User: The target is a DUF3072 domain-containing protein from Rhodobacterales. What site does this nanobody occupy?

Target: MPPVFSTIRPTTINGKDHTMTLEQSIDLAELQADIAFDAYLAAFDEDAHPELLDSLETEALIARSRYDDLRNQGLGH

Starting nanobody: QLQLQESGPGLVKPSETLSLTCTVSGGSVTSKYYRWGWIRQPPGKGLEWIGHIYPSGSTMYNPSLENRVTISVDTSKNQFSLKLSSVTAADTAVYYCARRALDRRTRDLIDYRGQGTLVTVSS

Computed backbone of the complex, before any changes:
């Protein structure tokens, strides 16, 4: 049975119209968690104001939780 | 091996100041990538964050407590402390000292907590 998959992509504005696989979503979430942690670490190293440190810590924890949730979904539970 | 040990009076009278010390062994209170803090658990309730201190000396406190709380570090004794003024029965709780560390290799925030000490506010 030959696959016919000529897909009419939605018209894109700013390139936002494709669907990610679960594995691509896991990779993106890991990158986002790494960026958030590195931002927190940099602010911590620079003795940033406590309210900024709290905000960046929260962002890092949320991003890590999102990655962990996706990774657990990918492990086939 | 890191150990955090709370010490201080187990009984404090209303209106007085609750004063606790956390002695750190197996690590340094001045380590760059750690922050040190206090949490408490009133009887039959969940954990409540009190505050923490950064390596810079800057502090962040729970807004509900911030006008009564001071956290400080004594580097010569490798200790950090909590003072909570004007206590009432509502301040009766198990108090824990804690460390949060940034692990750059794994990009994790790693928490360590002492065993806790009960402080009762009573006449």
């Amino acid at each position: 049975m030959p696959p016919v998959f000529s897909t009419i992509r939605p018209t894109t504005i700013n390139g936002k119209d494709h669907t990610m696989t679960l594995e691509q979503s896991i990779d993106l979430a890991e990158l986002q968690a790494d960026i958030a942690f590195d931002a927190y670490l940099a602010a911590f190293d620079e003795d940033a104001h406590p309210e900024l440190l709290d905000s960046l810590e929260t962002e890092a924890l949320i991003a890590r939780s999102r990655y962990d949730d996706l990774r657990n979904q990918g492990l086939g539970h | 091996q890191l150990q955090l040990q709370e010490s201080g009076p187990g009984l404090v009278k209303p209106s007085e100041t609750l004063s606790l010390t956390c002695t750190v062994s197996g690590g340094s209170v001045t380590s760059k990538y750690y922050r040190w803090g206090w949490i408490r658990q009133p009887p039959g309730k969940g954990l409540e964050w009190i505050g923490h201190i950064y390596p810079s000396g800057s502090t962040m406190y729970n807004p509900s407590l911030e006008n009564r709380v001071t956290i400080s570090v004594d580097t010569s004794k490798n200790q950090f402390s909590l003072k909570l003024s004007s206590v009432t029965a509502a301040d009766t709780a198990v108090y824990y000292c804690a460390r949060r560390a940034l692990d750059r290799r794994t990009r994790d925030l790693i928490d360590y907590r002492g065993q806790g000490t009960l402080v009762t506010v009573s006449s």

Model: It covers a mostly helical surface, where target F37, Y40, L41, F44 and L61 form a hydrophobic patch among acidic D34, D45, D54 and E57 and basic R64. Numbering is sequential along each chain, not by an antibody scheme. All structures and outcomes here are computed, and only experiments could confirm them.

User: Call the running best design the template. How does the first trial, L102->F in the binder's CDR3, fare?

Model: L102 rests against target F37, Y40, L41 and F44. Phenylalanine ranks far worse. No reliable pose emerges, so contacts cannot explain the drop.

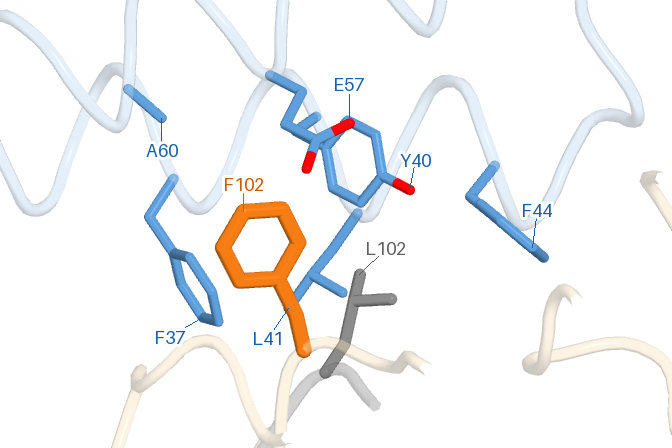
L102->F near target F37, Y40, L41 and F44, with the old side chain gray, the new one orange and target residues blue. Only one of the repeated predictions is pictured each time, with dashes for its possible hydrogen bonds; the discussion ignores those that don't recur across predictions.

User: What about R35->Y in CDR1?

Model: R35 forms a salt bridge with target E57. The substitution ranks far better and enters the template. Tyrosine both hydrogen-bonds to E57 and packs against it, which may suit a carboxylate bordering a hydrophobic patch. Binder L102 shifts from target L41 to E57 and L61, while binder R104 gains a salt bridge to D45 and R100 loses its own to E57.

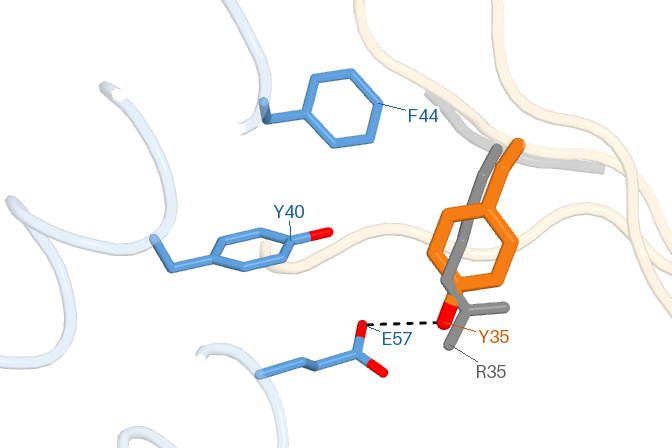
R35->Y beside target Y40, F44 and E57.

User: And L102->F on this template?

Model: Leucine now touches target F37, Y40, E57 and L61. The variant ranks worse. The ring keeps all four partners, so the difference may lie in how well it fits among them.

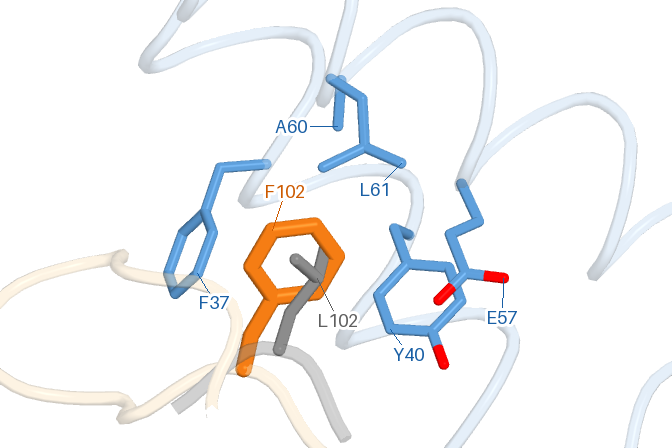
L102->F among target F37, Y40, E57 and L61.

User: What does R107->W do in CDR3?

Model: R107 pairs with target D34, leans on F37 and hydrogen-bonds to R64 through the backbone. Tryptophan ranks worse. It contacts target A33, F37, A60 and R64, but the D34 salt bridge disappears, as do those from binder R104 and D108. The added packing probably cannot repay the lost charge pairs.

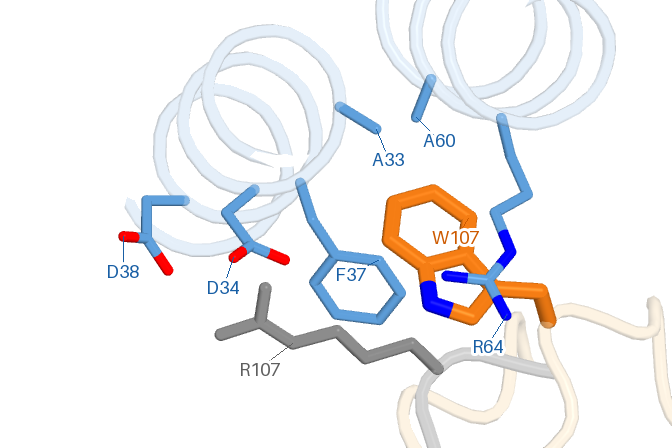
R107->W with target A33, D34, F37 and R64.

User: How about D103->I in the same loop?

Model: D103 only grazes target F37. With isoleucine the design ranks far worse and has no dependable pose. The aspartate may support the loop's shape rather than grip the target.

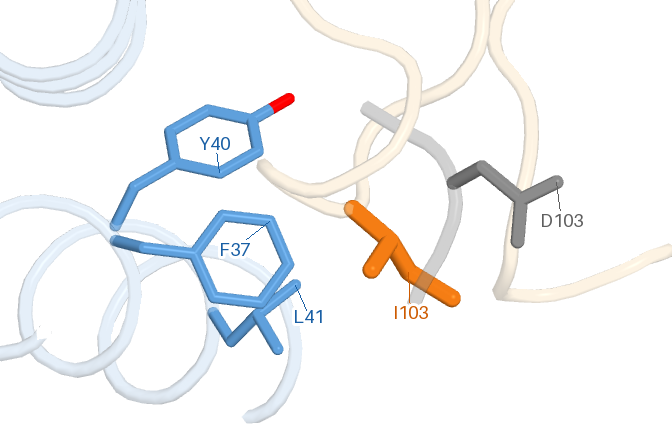
D103->I laid onto the template's pose, near target F37, Y40 and L41.

User: What happens with Y35->S?

Model: Y35 lies against target E57 and hydrogen-bonds to it. Serine ranks far worse, leaving the binder's placement uncertain. It keeps a hydroxyl, but is presumably too short to reach E57 or replace the ring's packing.

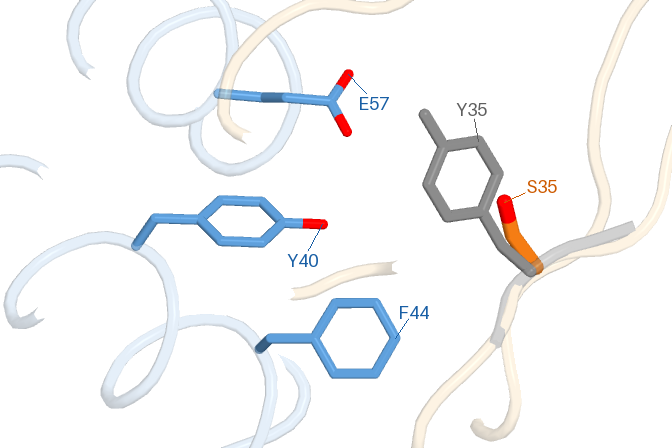
Y35->S overlaid on the template's pose, with target Y40, F44 and E57.

User: And Y35->F?

Model: This replaces the same tyrosine at target E57, and it ranks worse. The ring touches target F44 instead, while binder R100 takes up E57. Since only the hydroxyl is removed, its hydrogen bond likely contributes.

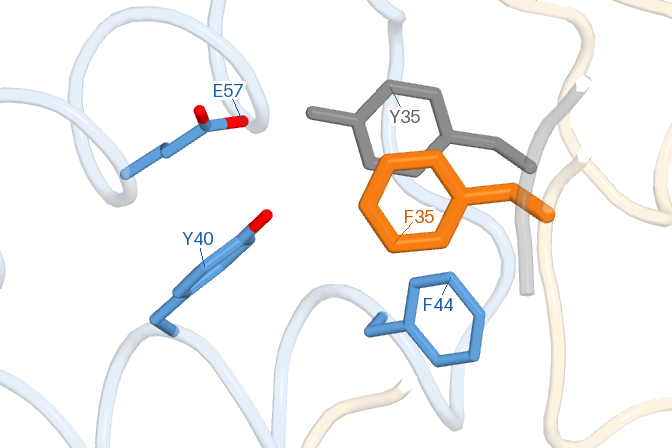
Y35->F beside target Y40, F44 and E57.

User: In CDR2, how does M60->R do?

Model: M60 sits against target P50 and D54. This trial ranks far worse. Arginine retains both contacts and adds a salt bridge to D54, so the contacts do not explain the result. Stripping water from the charges may cost more than pairing them returns.

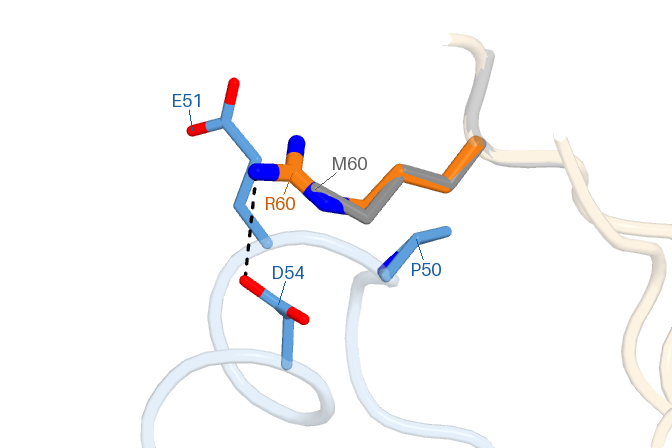
M60->R near target P50, E51 and D54.

User: What about D103->N?

Model: The aspartate has just its faint contact with target F37. Asparagine ranks far worse, with no trustworthy pose. It nearly preserves the shape but, like isoleucine, is neutral, suggesting that the negative charge matters.

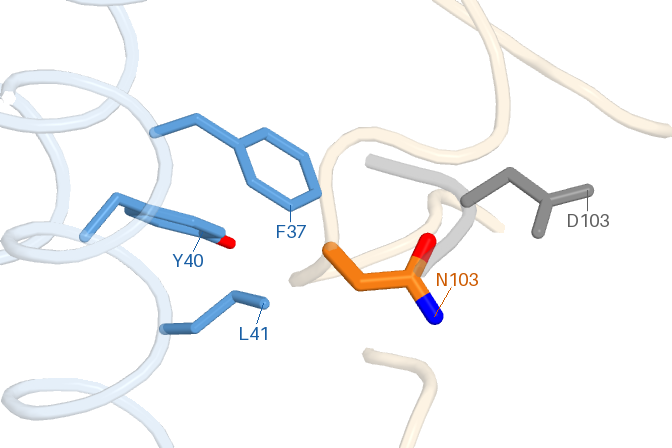
D103->N placed on the template's pose, by target F37, Y40 and L41.

User: And L102->V?

Model: L102 spans target F37, Y40, E57 and L61. The valine design ranks far worse. It keeps F37 and Y40 and picks up L41, but loses E57 and L61. A shorter, beta-branched side chain probably fills this patch poorly.

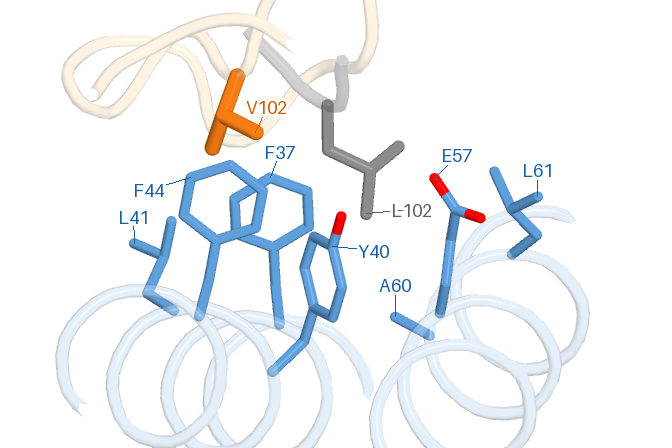
L102->V among target F37, Y40, L41, E57 and L61.

User: How does Y33->W fare in CDR1?

Model: In this template Y33 merely brushes target F44. Tryptophan ranks far worse, and no clear pose is predicted. Its larger ring system may be hard to accommodate.

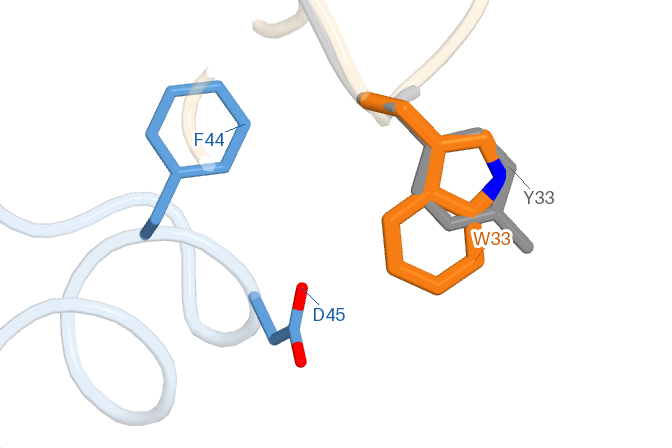
Y33->W superimposed on the template's pose, near target F44 and D45.

User: What of L109->F in CDR3?

Model: L109 lightly touches target E57 and L61. The substitution ranks far worse. Phenylalanine reaches target F37, Y40, E57, A60 and L61, but binder L102 loses E57 and L61, so the two side chains may compete for space.

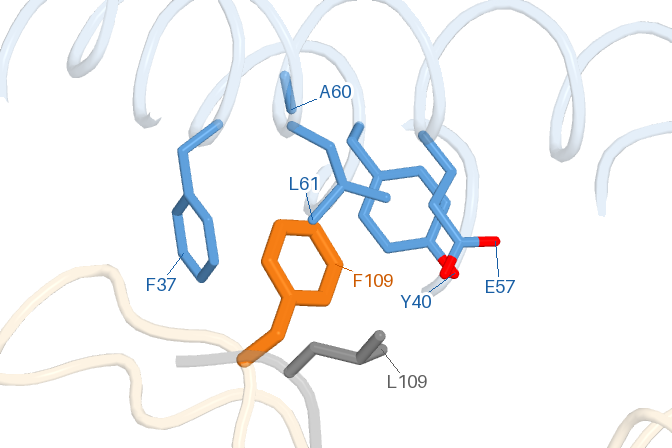
L109->F with target F37, Y40, E57, A60 and L61.

User: And Y34->S in CDR1?

Model: Binder Y34 hardly meets target F44. Serine ranks better and is carried forward. It makes just as little contact, but binder K32 gains a salt bridge to target D45, and binder Y33 now touches L41 and hydrogen-bonds to D45. Removing the ring may let CDR1 settle more favorably, although binder R104 loses D45 and L102 loses E57 and L61.

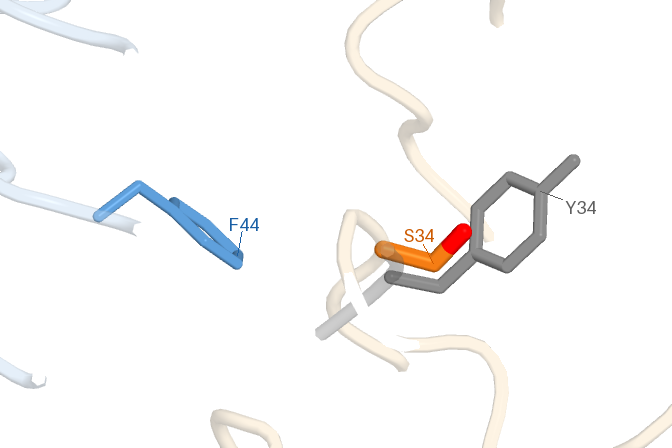
Y34->S beside target F44.

User: What does S34->N do there?

Model: S34 skims target F44. Asparagine ranks about the same, so serine stays. The contact remains marginal, suggesting that either small polar residue fits.

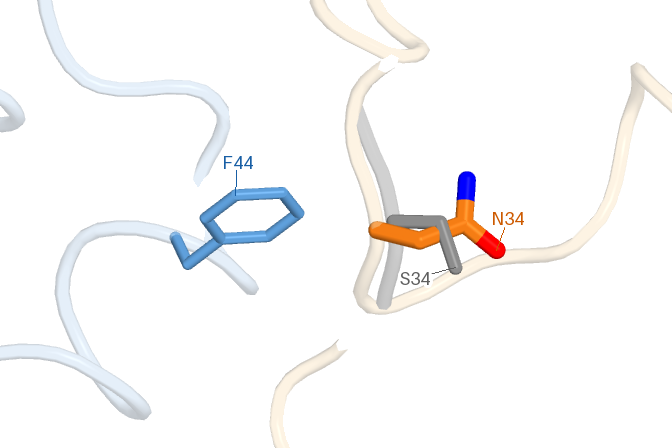
S34->N beside target F44.

User: How about S58->T in CDR2?

Model: S58 rests on target P50. The ranking is essentially unchanged, and the template keeps serine. Threonine scarcely reaches P50, so this contact probably counts for little.

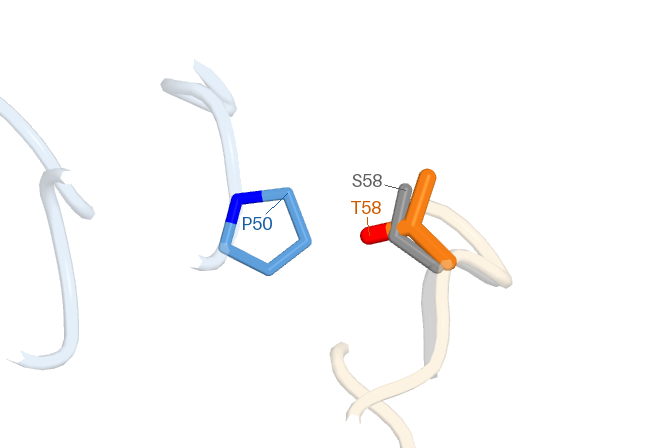
S58->T next to target P50.

User: And Y35->S on the current template?

Model: Y35 now contacts target F44 as well as its hydrogen-bond partner E57. Serine again ranks far worse. It loses E57 and only grazes F44, which points to a need for tyrosine's reach.

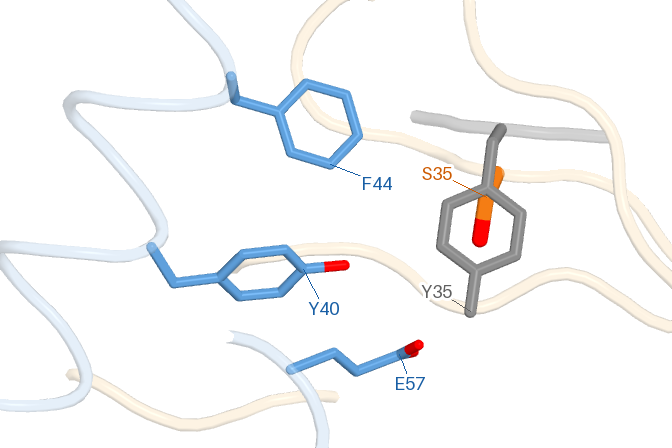
Y35->S near target Y40, F44 and E57.

User: What happens with Y33->S?

Model: Y33 lies against target L41 and D45, hydrogen-bonding to the latter. Serine ranks about level with the template and is not kept. Those contacts go, leaving a faint touch on F44, and binder R104 replaces K32 in pairing with target D45. That rearrangement may compensate.

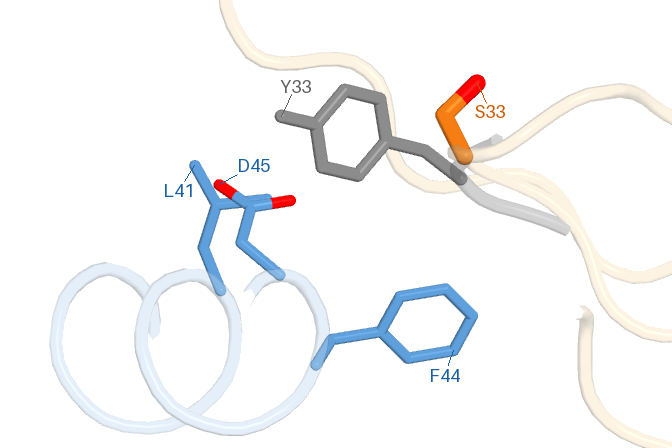
Y33->S with target L41, F44 and D45.

User: What about L102->Y?

Model: Here L102 contacts target F37, Y40, L41 and F44. Tyrosine ranks better and joins the template. It retains only F37 and L41, but binder T106 gains a backbone hydrogen bond to target R64, and binder R107 a salt bridge to E30. The benefit may come from repositioning CDR3. Phenylalanine appears only on earlier templates, so the hydroxyl's role is not isolated.

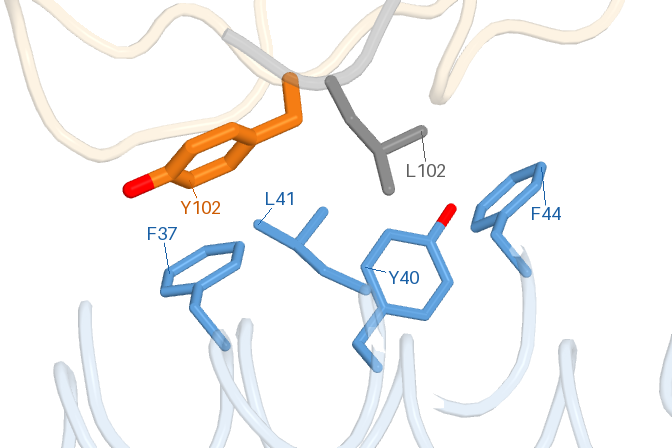
L102->Y among target F37, Y40, L41 and F44.

User: And R100->Y in CDR3?

Model: In this template R100 makes a salt bridge with target E57. The variant ranks far worse. Tyrosine finds no lasting contact with the target, and losing the charge pair is the likely cause.

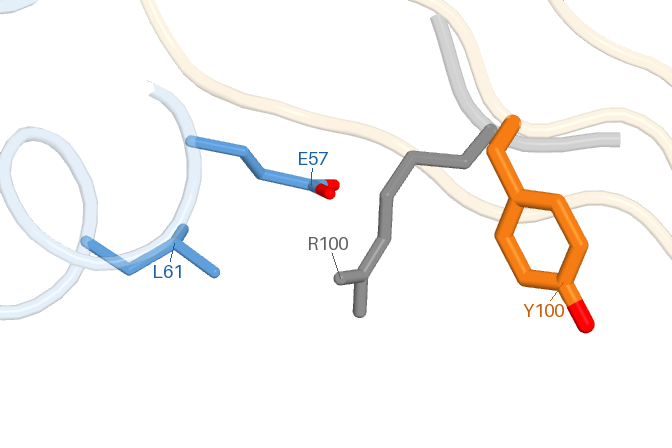
R100->Y near target E57 and L61.

User: Which design is best overall?

Model: The one carrying R35->Y, Y34->S and L102->Y. It ranks far better than the start, and its interface is predicted with confidence.

Final nanobody: QLQLQESGPGLVKPSETLSLTCTVSGGSVTSKYSYWGWIRQPPGKGLEWIGHIYPSGSTMYNPSLENRVTISVDTSKNQFSLKLSSVTAADTAVYYCARRAYDRRTRDLIDYRGQGTLVTVSS

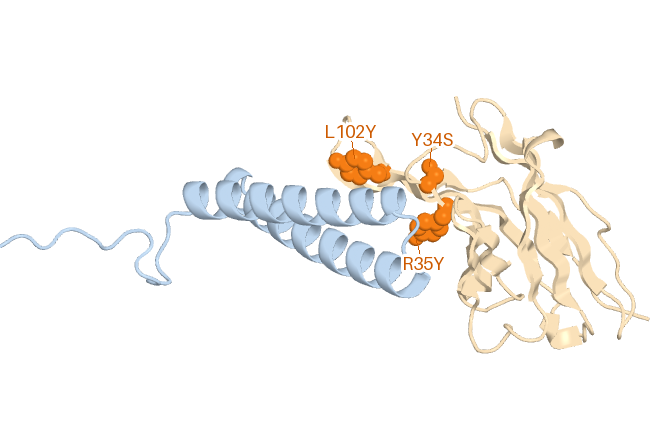
The final complex, with the target pale blue, the binder pale orange and side chains that differ from the start as orange spheres.

User: So what does this target want from a binder?

Model: The predictions favor two partners for target E57: tyrosine at binder position 35 and arginine at 100. Over the hydrophobic patch they favor tyrosine at 102, at least alongside a small polar residue at 34, and leucine at 109. Binder R107 pairs with target E30 and D34, and binder D108 with R64. In CDR2, Y54 and P55 cover target F44, though no trial varies them.

The predictions also favor keeping binder D103 and M60, and avoiding serine or phenylalanine at 35, valine or phenylalanine at 102, tryptophan at 33 or 107, and phenylalanine at 109. Extra contacts alone do not ensure stronger predicted binding, and residues that hardly touch this target can still matter greatly.